# A nanobody against a Thiomicrospira STAS domain

A methionine stands at the very start of the target chain, offering a flexible, greasy side chain in an otherwise largely polar site. The target is a STAS domain-containing protein from Thiomicrospira, possibly just one domain of it, and the binder is a 121-residue nanobody. Every structure and outcome here comes from computation, and none from experiment.

Target sequence: MSSQVTLPENLTIHHINDHFAELKQSILSENENLVFDAGQIDSIDTSGLQMLLALVENLKSREVSFNWQNVNSTLKDNALNIGLVSQLQLQ

Starting nanobody: QVQLVESGGGSVQAGGSLRLSCAASGVTSSIKLMGWFRQAPGKQREFVAAIKTRIPMTYYADSVKGRFTITRDNAKNTMYLQMDSLKPEDTAVYYCNAGSPGRPDGPWDYWGQGTQVTVSS

A model of the two together, with the target as the first chain:
């Protein structure tokens, strides 16, 4: 069994709280392969990037494998601007 | 308290496509996960796919990943299973299910009556 999460269009401080609490809880219970689908991300700020980093660091600390799909320029450019490309494993 | 109605089953040749629908009605506010299981003749019921109702997170059995796509229309409380590249081994009765488990291996509260999918070679 494998899991896929489609990240929302708006990963910003105004949209983070309710969606990401449930998303975080779901990811904390995963022990199998996880795929992040980034294709719908339209806006992301520092709060959104730090939330993604927290999710990725949790997966790394538990040795749960994950992959990105459909990484777009919105995600990659914003991660580059604050130096998180390597930590998020965005190629 | 919750009623699940499946539709879209039928017969198709190998390589073909079908789309299953499952409409949920009644008191649906406690439903956090909807999904599909299937049972072929003489086999145990097996997990196929599931989708969370409040976040866009999906689960697939390895045997169907890349061929099947589960989606949900929140406004209609309806879930869909798009089944592409169908194989004879996909022949089964497909059951819609719903509940509040955090993962597909948790307990499920509601089950549909099933819809037959037949894939001929």
């Amino acid at each position: 069994m494998s899991s896929q999460v489609t990240l929302p269009e708006n990963l910003t401080i105004h949209h983070i709280n309710d969606h990401f609490a449930e998303l975080k809880q779901s990811i904390l219970s995963e022990n199998e392969n996880l795929v992040f689908d980034a294709g719908q991300i339209d806006s992301i700020d520092t709060s959104g990037l730090q939330m993604l980093l927290a999710l990725v660091e949790n997966l790394k600390s538990r040795e749960v494998s994950f992959n990105w799909q459909n990484v777009n320029s919105t995600l990659k450019d914003n991660a580059l601007n604050i130096g998180l490309v390597s930590q998020l494993q965005l190629q | 308290q919750v009623q699940l109605v499946e539709s879209g089953g039928g017969s198709v040749q190998a390589g073909g496509s079908l789309r299953l629908s499952c409409a949920a009605s009644g008191v649906t506010s406690s439903i956090k996960l909807m999904g599909w299981f299937r049972q072929a003749p003489g086999k145990q019921r097996e997990f196929v796919a599931a989708i969370k109702t409040r976040i866009p997170m999906t689960y697939y059995a390895d045997s169907v990943k890349g061929r099947f796509t589960i989606t949900r229309d929140n406004a209609k409380n309806t879930m869909y299973l798009q089944m592409d590249s169908l194989k004879p081994e996909d022949t089964a009765v497909y059951y819609c299910n719903a509940g509040s488990p955090g993962r597909p291996d948790g307990p499920w509260d509601y089950w549909g009556q099933g819809t037959q999918v037949t894939v001929s070679s």

Residues are numbered sequentially along each chain, with no antibody numbering scheme. In the starting model, the binder's CDR2 region runs alongside the target's first strand, pairing backbones with Ser2, Gln4 and Thr6, and also touches the helix bearing Glu22 and Ser26. The binder's CDR3 reaches target Met1 and Glu30.

All swaps are in the binder. Each variant is built on the best design so far, called the reference, and compared with it.

## Tyr59 to Lys, Pro104 to Tyr

Q: Assume Tyr59 becomes Lys and Pro104 becomes Tyr. Is binding predicted to drop?

A: Yes, it is predicted to drop sharply. In the reference, Tyr59 of CDR2 lies against target Met1 and Ser3 and hydrogen-bonds to Glu30, while Pro104 of CDR3 also touches Met1. The variant has no reliable placement on the target. Both swaps disturb the methionine's surroundings, so either could be responsible.

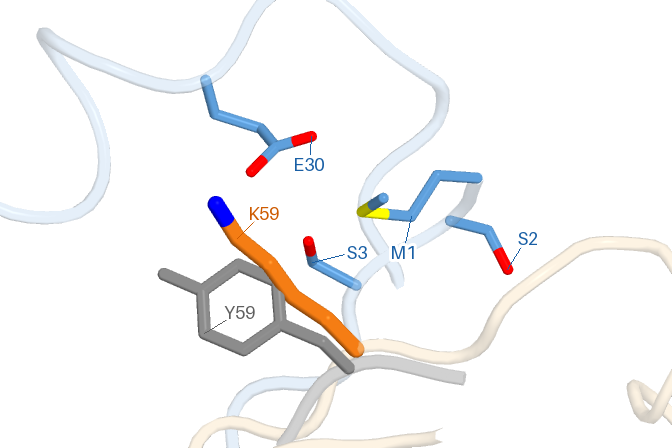
Tyr59 to Lys near Met1, Ser2, Ser3 and Glu30, with the old side chain gray, the new one orange and target residues blue. These views use one predicted model apiece and draw its polar contacts as dashes; only those that persist from model to model count as bonds in the text.

## Arg54 to Gly, Pro56 to Lys

Q: How would you characterise the impact of Arg54 to Gly with Pro56 to Lys, both in CDR2?

A: The bound state is predicted to be greatly destabilised. Arg54 rests against target Glu22, and Pro56 touches Thr6 and shares a backbone hydrogen bond with it. No dependable complex emerges after the swaps. Glycine removes a side chain and losing proline frees the backbone, so the loop may become too loose.

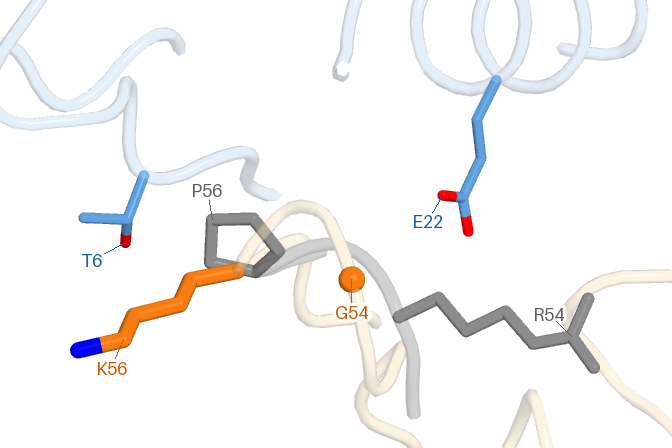
Pro56 to Lys and Arg54 to Gly, with target Thr6 and Glu22.

## Pro56 to Lys, Pro101 to Gly

Q: What does Pro56 to Lys do when paired with Pro101 to Gly?

A: The pair boosts predicted binding. Lys56 keeps both the backbone bond and the contact with target Thr6, and its long side chain adds a hydrogen bond to Gln40. Binder Tyr59 also settles against target Glu30. Position 101, in CDR3, makes no lasting contact before or after, though it could act through loop shape.

Since Lys56 is tolerated here, Arg54 to Gly becomes the likelier cause of the previous loss. This variant is now the reference.

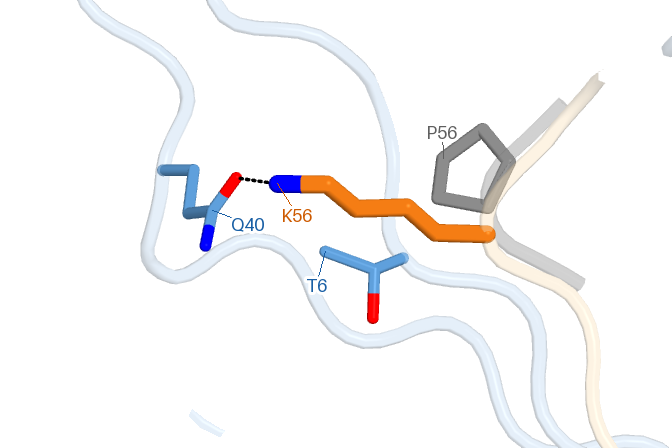
Pro56 to Lys, with target Thr6 and Gln40.

## Arg54 to Leu, Tyr59 to Pro

Q: Suppose Arg54 were Leu and Tyr59 were Pro. Would this be a poorer binder?

A: Yes, a far poorer one is predicted, and its position on the target is uncertain. Leucine brings no positive charge to the acidic target Glu22. Proline gives up the ring that meets target Met1, Ser3 and Glu30, and may distort the binder's paired strand.

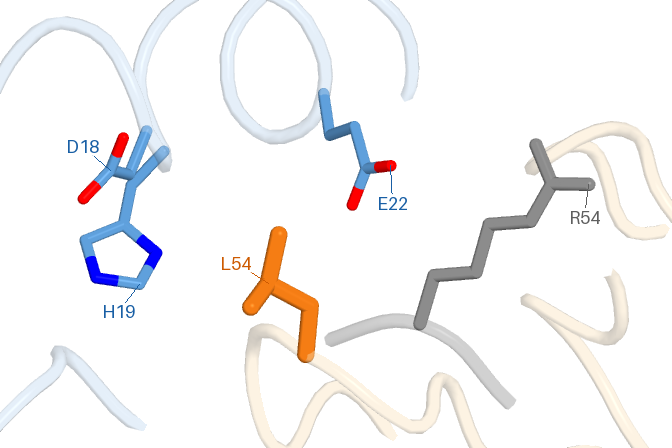
Arg54 to Leu, with target Asp18, His19 and Glu22.

## Tyr59 to Met, Arg103 to Tyr

Q: Assume Tyr59 becomes Met and Arg103 becomes Tyr. Is binding expected to fall?

A: Yes, it is expected to fall steeply. In the reference, Arg103 of CDR3 forms a salt bridge with target Glu30 and hydrogen-bonds to the backbone of Ser29. The swaps remove both its charge and the Tyr59 hydroxyl, probably leaving that glutamate poorly partnered. The model finds no convincing way to bind.

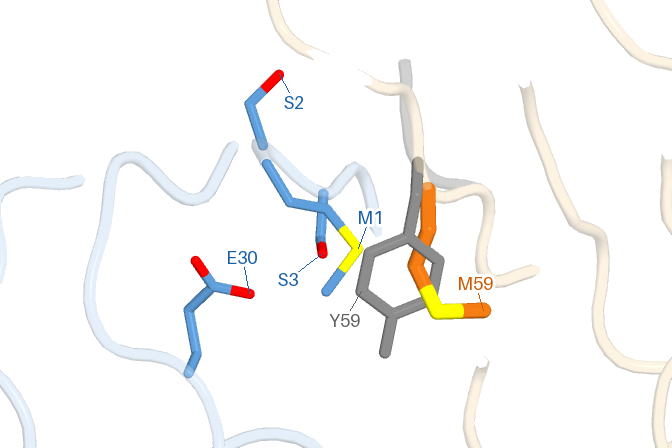
Tyr59 to Met, with target Met1, Ser2, Ser3 and Glu30.

## Lys56 to Pro, Arg103 to Gln

Q: How do Lys56 to Pro and Arg103 to Gln affect the bound state?

A: They strongly destabilise it in the prediction, leaving no trustworthy arrangement. Proline cannot make the lysine's bond to target Gln40, but the starting design docks with proline here. Suspicion therefore falls more on Gln103, which can hydrogen-bond but cannot form a salt bridge with target Glu30.

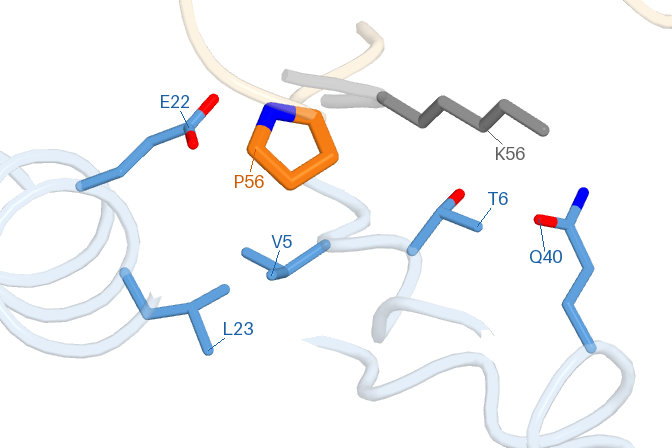
Lys56 to Pro, with target Val5, Thr6, Glu22, Leu23 and Gln40.

## Arg54 to Val, Pro104 to Leu

Q: Briefly, how do Arg54 to Val and Pro104 to Leu change binding?

A: They severely erode predicted binding. Valine is short and nonpolar where arginine lies along target Glu22. Leucine might seem a natural neighbour for target Met1, but it lacks proline's hold on the backbone. With no credible complex to inspect, these reasons remain guesses.

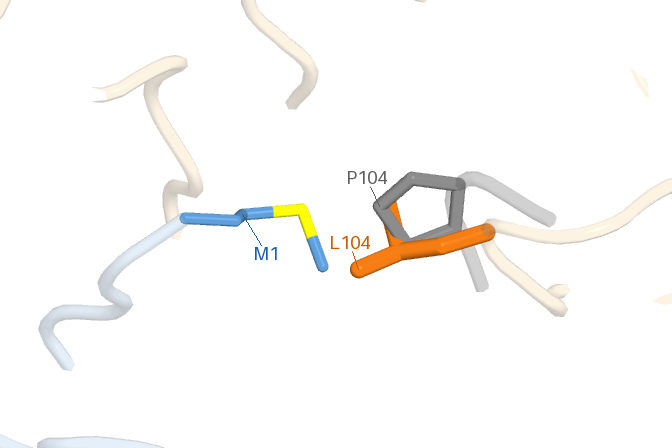
Pro104 to Leu beside target Met1, with the variant laid onto the earlier design's pose.

## Thr58 to Asp, Tyr59 to Ile

Q: Suppose Thr58 were Asp and Tyr59 were Ile. Would the nanobody bind less well?

A: Yes, much less well by prediction, and it no longer docks reliably. Thr58, in CDR2, pairs its backbone with target Gln4, and aspartate generally suits strands less than threonine does. Isoleucine suits strands, but offers target Met1, Ser3 and Glu30 neither a flat ring nor a hydrogen bond.

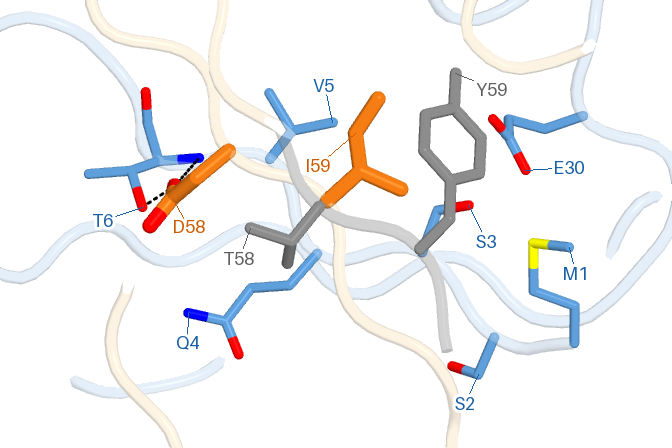
Tyr59 to Ile and Thr58 to Asp, with target Met1 through Thr6 and Glu30.

## Lys52 to Val, Lys56 to Ile

Q: Assume Lys52 becomes Val and Lys56 becomes Ile. Does predicted binding drop?

A: Yes, it drops a long way. Lys52, in CDR2, touches and hydrogen-bonds to target Ser26, while Lys56 bonds to Gln40. Short, branched hydrocarbons can make neither side-chain bond, which may be why the model cannot place this variant with any certainty.

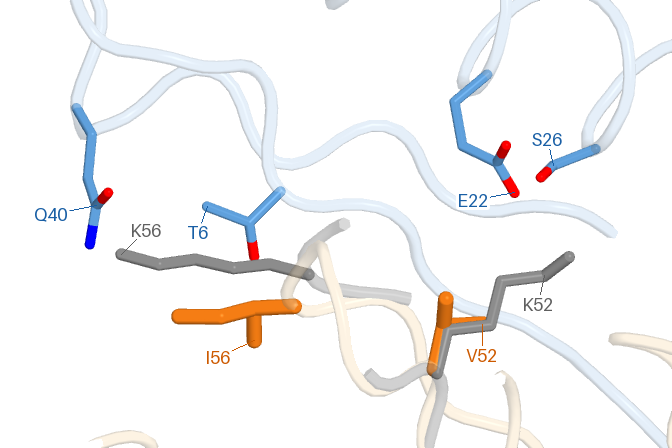
Lys56 to Ile and Lys52 to Val, laid onto the earlier design's pose, with target Thr6, Glu22, Ser26 and Gln40.

## Tyr59 to Phe, Gly102 to Leu

Q: How would you describe the effect of Tyr59 to Phe with Gly102 to Leu on the bound state?

A: The modelled bound state is stabilised. Phe59 stays against target Met1 and Ser3 but loses touch with Glu30, so the tyrosine's hydrogen bond is dispensable here. In CDR3, Leu102 reaches target Gln25, where glycine made no lasting contact. Binder Lys52 also trades its bond to target Ser26 for a salt bridge with Glu22.

Keeping the ring while adding contact on the helix plausibly explains the gain, although neither swap is tested alone. Both enter the reference.

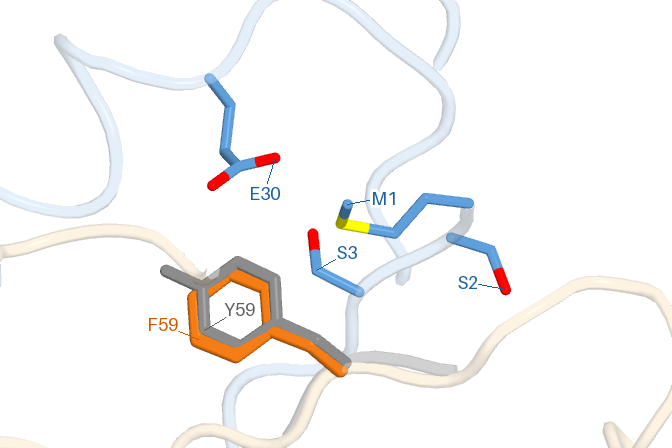
Tyr59 to Phe, with target Met1, Ser2, Ser3 and Glu30.

## Thr58 to Val, Phe59 to Trp

Q: In short, what do Thr58 to Val and Phe59 to Trp do to binding?

A: They raise predicted binding. Valine, a good strand former shaped much like threonine, preserves the backbone pairing with target Gln4. Trp59 keeps a ring against target Met1 and Ser3 and restores a hydrogen bond to Glu30, presumably through its indole NH. The credit belongs to the pair, and this variant becomes the reference.

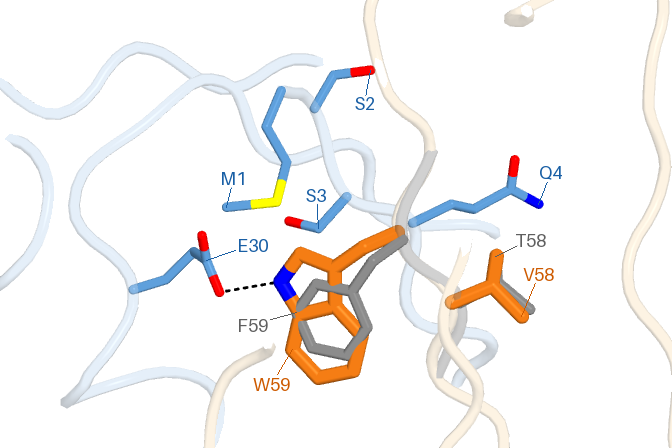
Phe59 to Trp and Thr58 to Val, with target Met1, Ser2, Ser3, Gln4 and Glu30.

## Ile55 to Glu, Val58 to His

Q: Suppose Ile55 were Glu and Val58 were His. Would the binder be weaker?

A: Yes, it is predicted to be far weaker, with no well-defined complex. Ile55, in CDR2, nestles against target Glu22 and Leu23. Glutamate would put a negative charge beside an acid and a greasy side chain, likely a poor match for both. Histidine may also support the pairing with target Gln4 less well than valine.

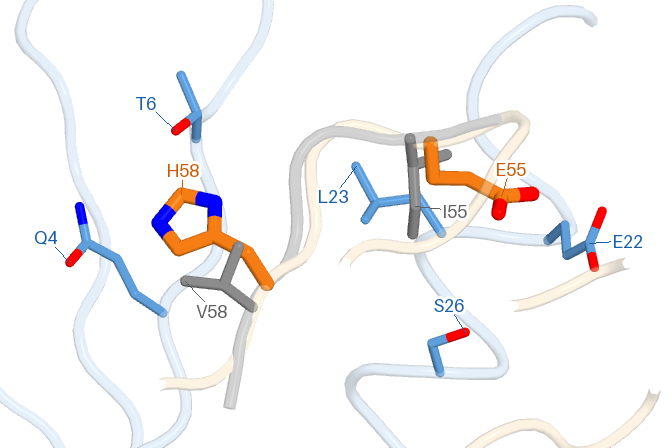
Val58 to His and Ile55 to Glu, with target Gln4, Thr6, Glu22, Leu23 and Ser26.

## Lys32 to Ser, Pro104 to Leu

Q: Assume Lys32 becomes Ser and Pro104 becomes Leu. Should we expect binding to decline?

A: Yes, a large decline is predicted. Position 32, in CDR1, only grazes target Glu22 with either side chain, and Leu104 still meets Met1. Binder Arg54 even gains a salt bridge with target Glu22. The contacts do not explain this loss.

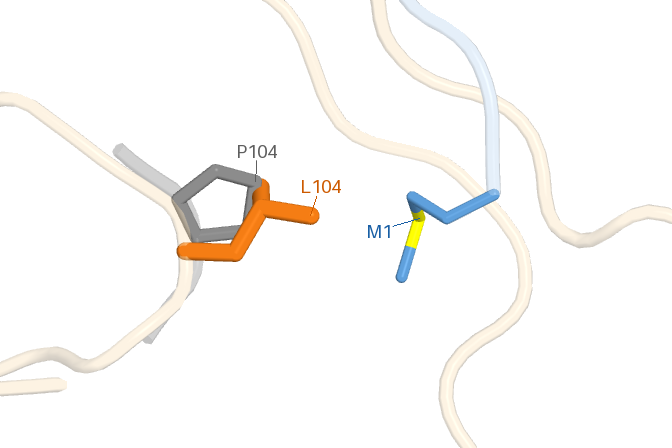
Pro104 to Leu, with target Met1.

## Lys32 to His, Pro104 to Phe

Q: What is the impact of Lys32 to His with Pro104 to Phe on the bound state?

A: It is heavily destabilised in the model. Phe104 still touches target Met1, and binder Arg103 gains a bond to the backbone of target Ser29. However, His32 makes no lasting contact, and binder Arg54 comes away from target Glu22. Those changes seem small for such a loss; proline's stiffness or the charge of Lys32 may matter more than contacts reveal.

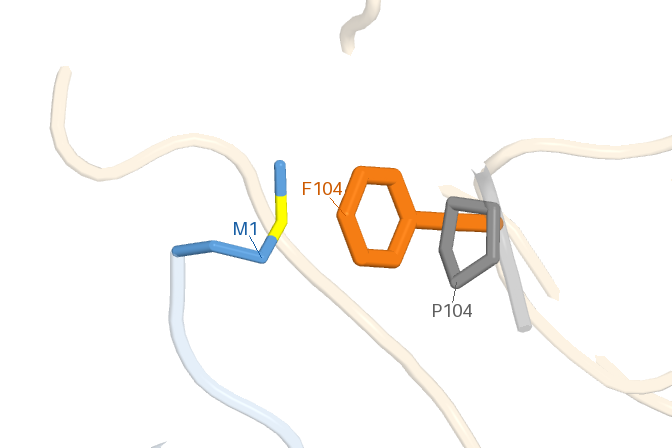
Pro104 to Phe, with target Met1.

## Arg54 to Trp, Arg103 to Tyr

Q: Put briefly, how do Arg54 to Trp and Arg103 to Tyr alter binding?

A: They cut predicted binding drastically, and no reliable docking remains. Arg54 lies against target Glu22, while Arg103 now touches target Ser29, forms a salt bridge with Glu30 and hydrogen-bonds to Asn31. Neutral rings supply bulk, but probably cannot replace flexible, positive side chains on this acidic face.

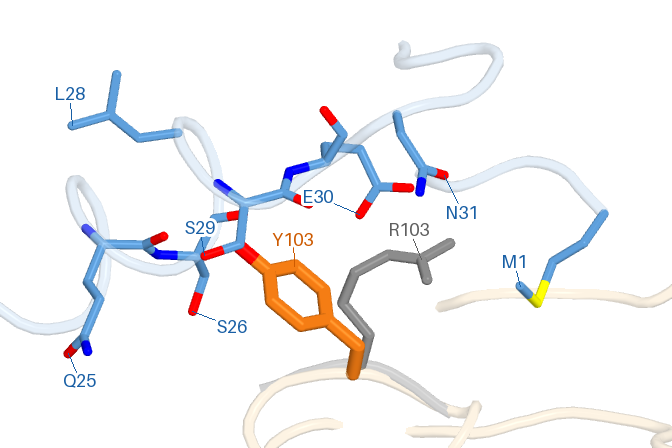
Arg103 to Tyr, laid onto the earlier design's pose, with target Met1, Gln25, Ser26, Leu28, Ser29, Glu30 and Asn31.

## Arg54 to Ala, Trp59 to Ser

Q: Suppose Arg54 were Ala and Trp59 were Ser. Would this make a poorer binder?

A: Yes, the prediction is much poorer. Ala54 merely brushes target His19 and Glu22. Ser59 still touches target Met1 and hydrogen-bonds to Ser3, but the bond to Glu30 is gone. Binder Lys52 also loses its contact and salt bridge with target Glu22, and binder Arg103 leaves target Ser29. Shrinking both side chains appears to loosen their neighbours too.

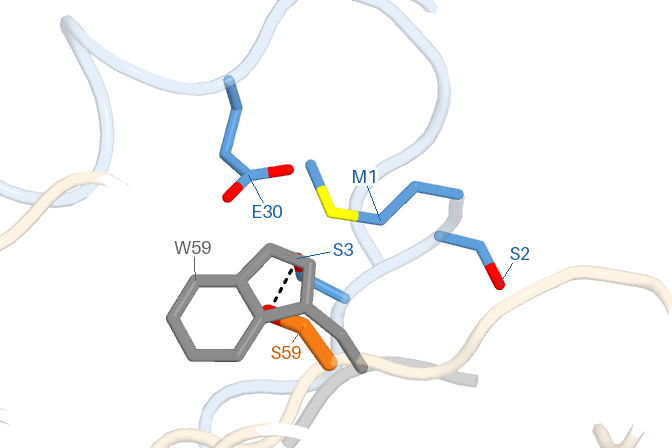
Trp59 to Ser, with target Met1, Ser2, Ser3 and Glu30.

## Leu102 to Met, Pro104 to Thr

Q: Assume Leu102 becomes Met and Pro104 becomes Thr. Is binding predicted to weaken?

A: Yes, it is predicted to weaken. Met102 touches target Gln25 as leucine does, and Thr104 touches Met1 as proline does, so the contacts offer no explanation. Both replacements are more flexible, which could make CDR3 costlier to hold in place.

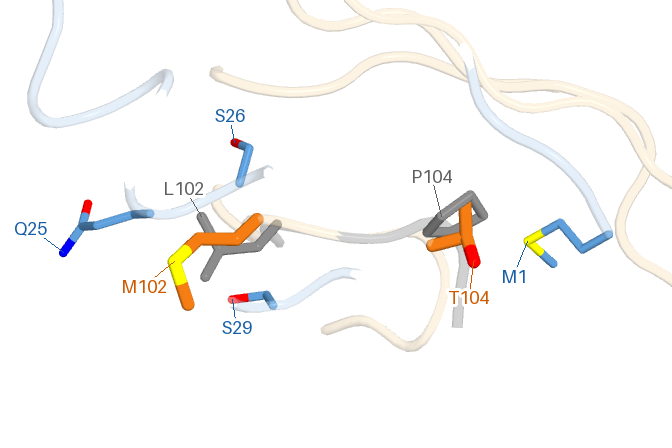
Leu102 to Met and Pro104 to Thr, with target Met1, Gln25, Ser26 and Ser29.

## Lys52 to Glu, Pro104 to Lys

Q: How would you characterise the bound state after Lys52 to Glu and Pro104 to Lys?

A: It is predicted to be far less stable, and its geometry is uncertain. Lys52 forms a salt bridge with target Glu22, so glutamate would likely turn attraction into repulsion. Lys104 meanwhile puts a mobile, charged side chain where proline meets target Met1.

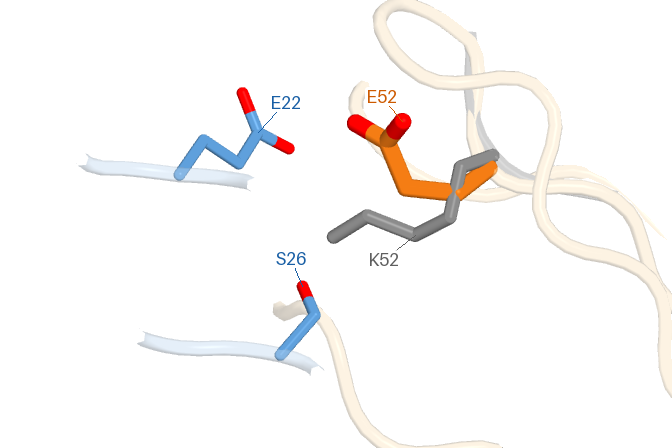
Lys52 to Glu, laid onto the earlier design's pose, with target Glu22 and Ser26.

## What this target wants from a binder

The best design is the reference reached with Thr58 to Val and Phe59 to Trp. It differs from the start by Lys56, Val58, Trp59, Gly101 and Leu102. It is predicted to bind far better than the starting nanobody, and its interface is modelled with confidence.

Final nanobody: QVQLVESGGGSVQAGGSLRLSCAASGVTSSIKLMGWFRQAPGKQREFVAAIKTRIKMVWYADSVKGRFTITRDNAKNTMYLQMDSLKPEDTAVYYCNAGSGLRPDGPWDYWGQGTQVTVSS

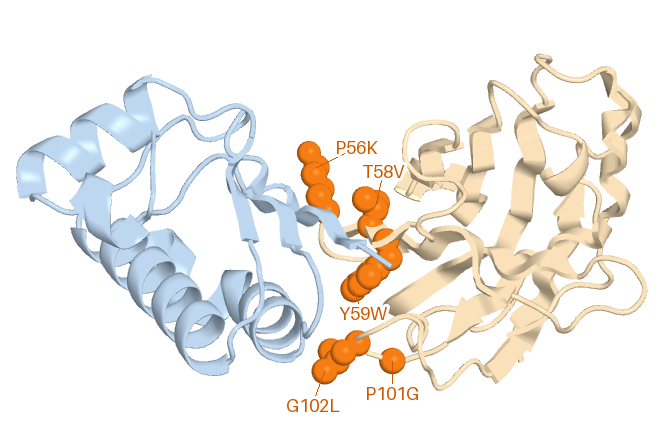
The whole final complex, with the target pale blue, the binder pale orange and the side chains that differ from the start as orange spheres.

The predictions favor a binder that pairs with the target's first strand. Binder Lys56, Val58 and Tyr60 make backbone bonds to target Thr6, Gln4 and Ser2. A branched strand former, Val or Thr, suits position 58, and a long hydrogen-bond donor at 56 can reach target Gln40.

Around target Met1, they favor an aromatic ring at binder position 59, with Trp also able to bond to target Glu30, and proline at 104. Framework residues complete this end: Phe47 and Asp62 meet target Met1, and Lys65 bonds to target Ser2.

Along the helix and the loop beyond it, they favor positive side chains facing the acids: binder Lys52 and Arg54 at target Glu22, and binder Arg103 at target Glu30. Nonpolar contact comes from binder Ile55 against target Glu22 and Leu23, and binder Leu102 against target Gln25.

The predictions argue against acids at binder positions 52, 55 and 58, a non-aromatic residue at 59, and replacing Lys32, Arg54, Arg103 or Pro104. Because every swap comes with a partner, these preferences are inferences, firmest where several different variants agree.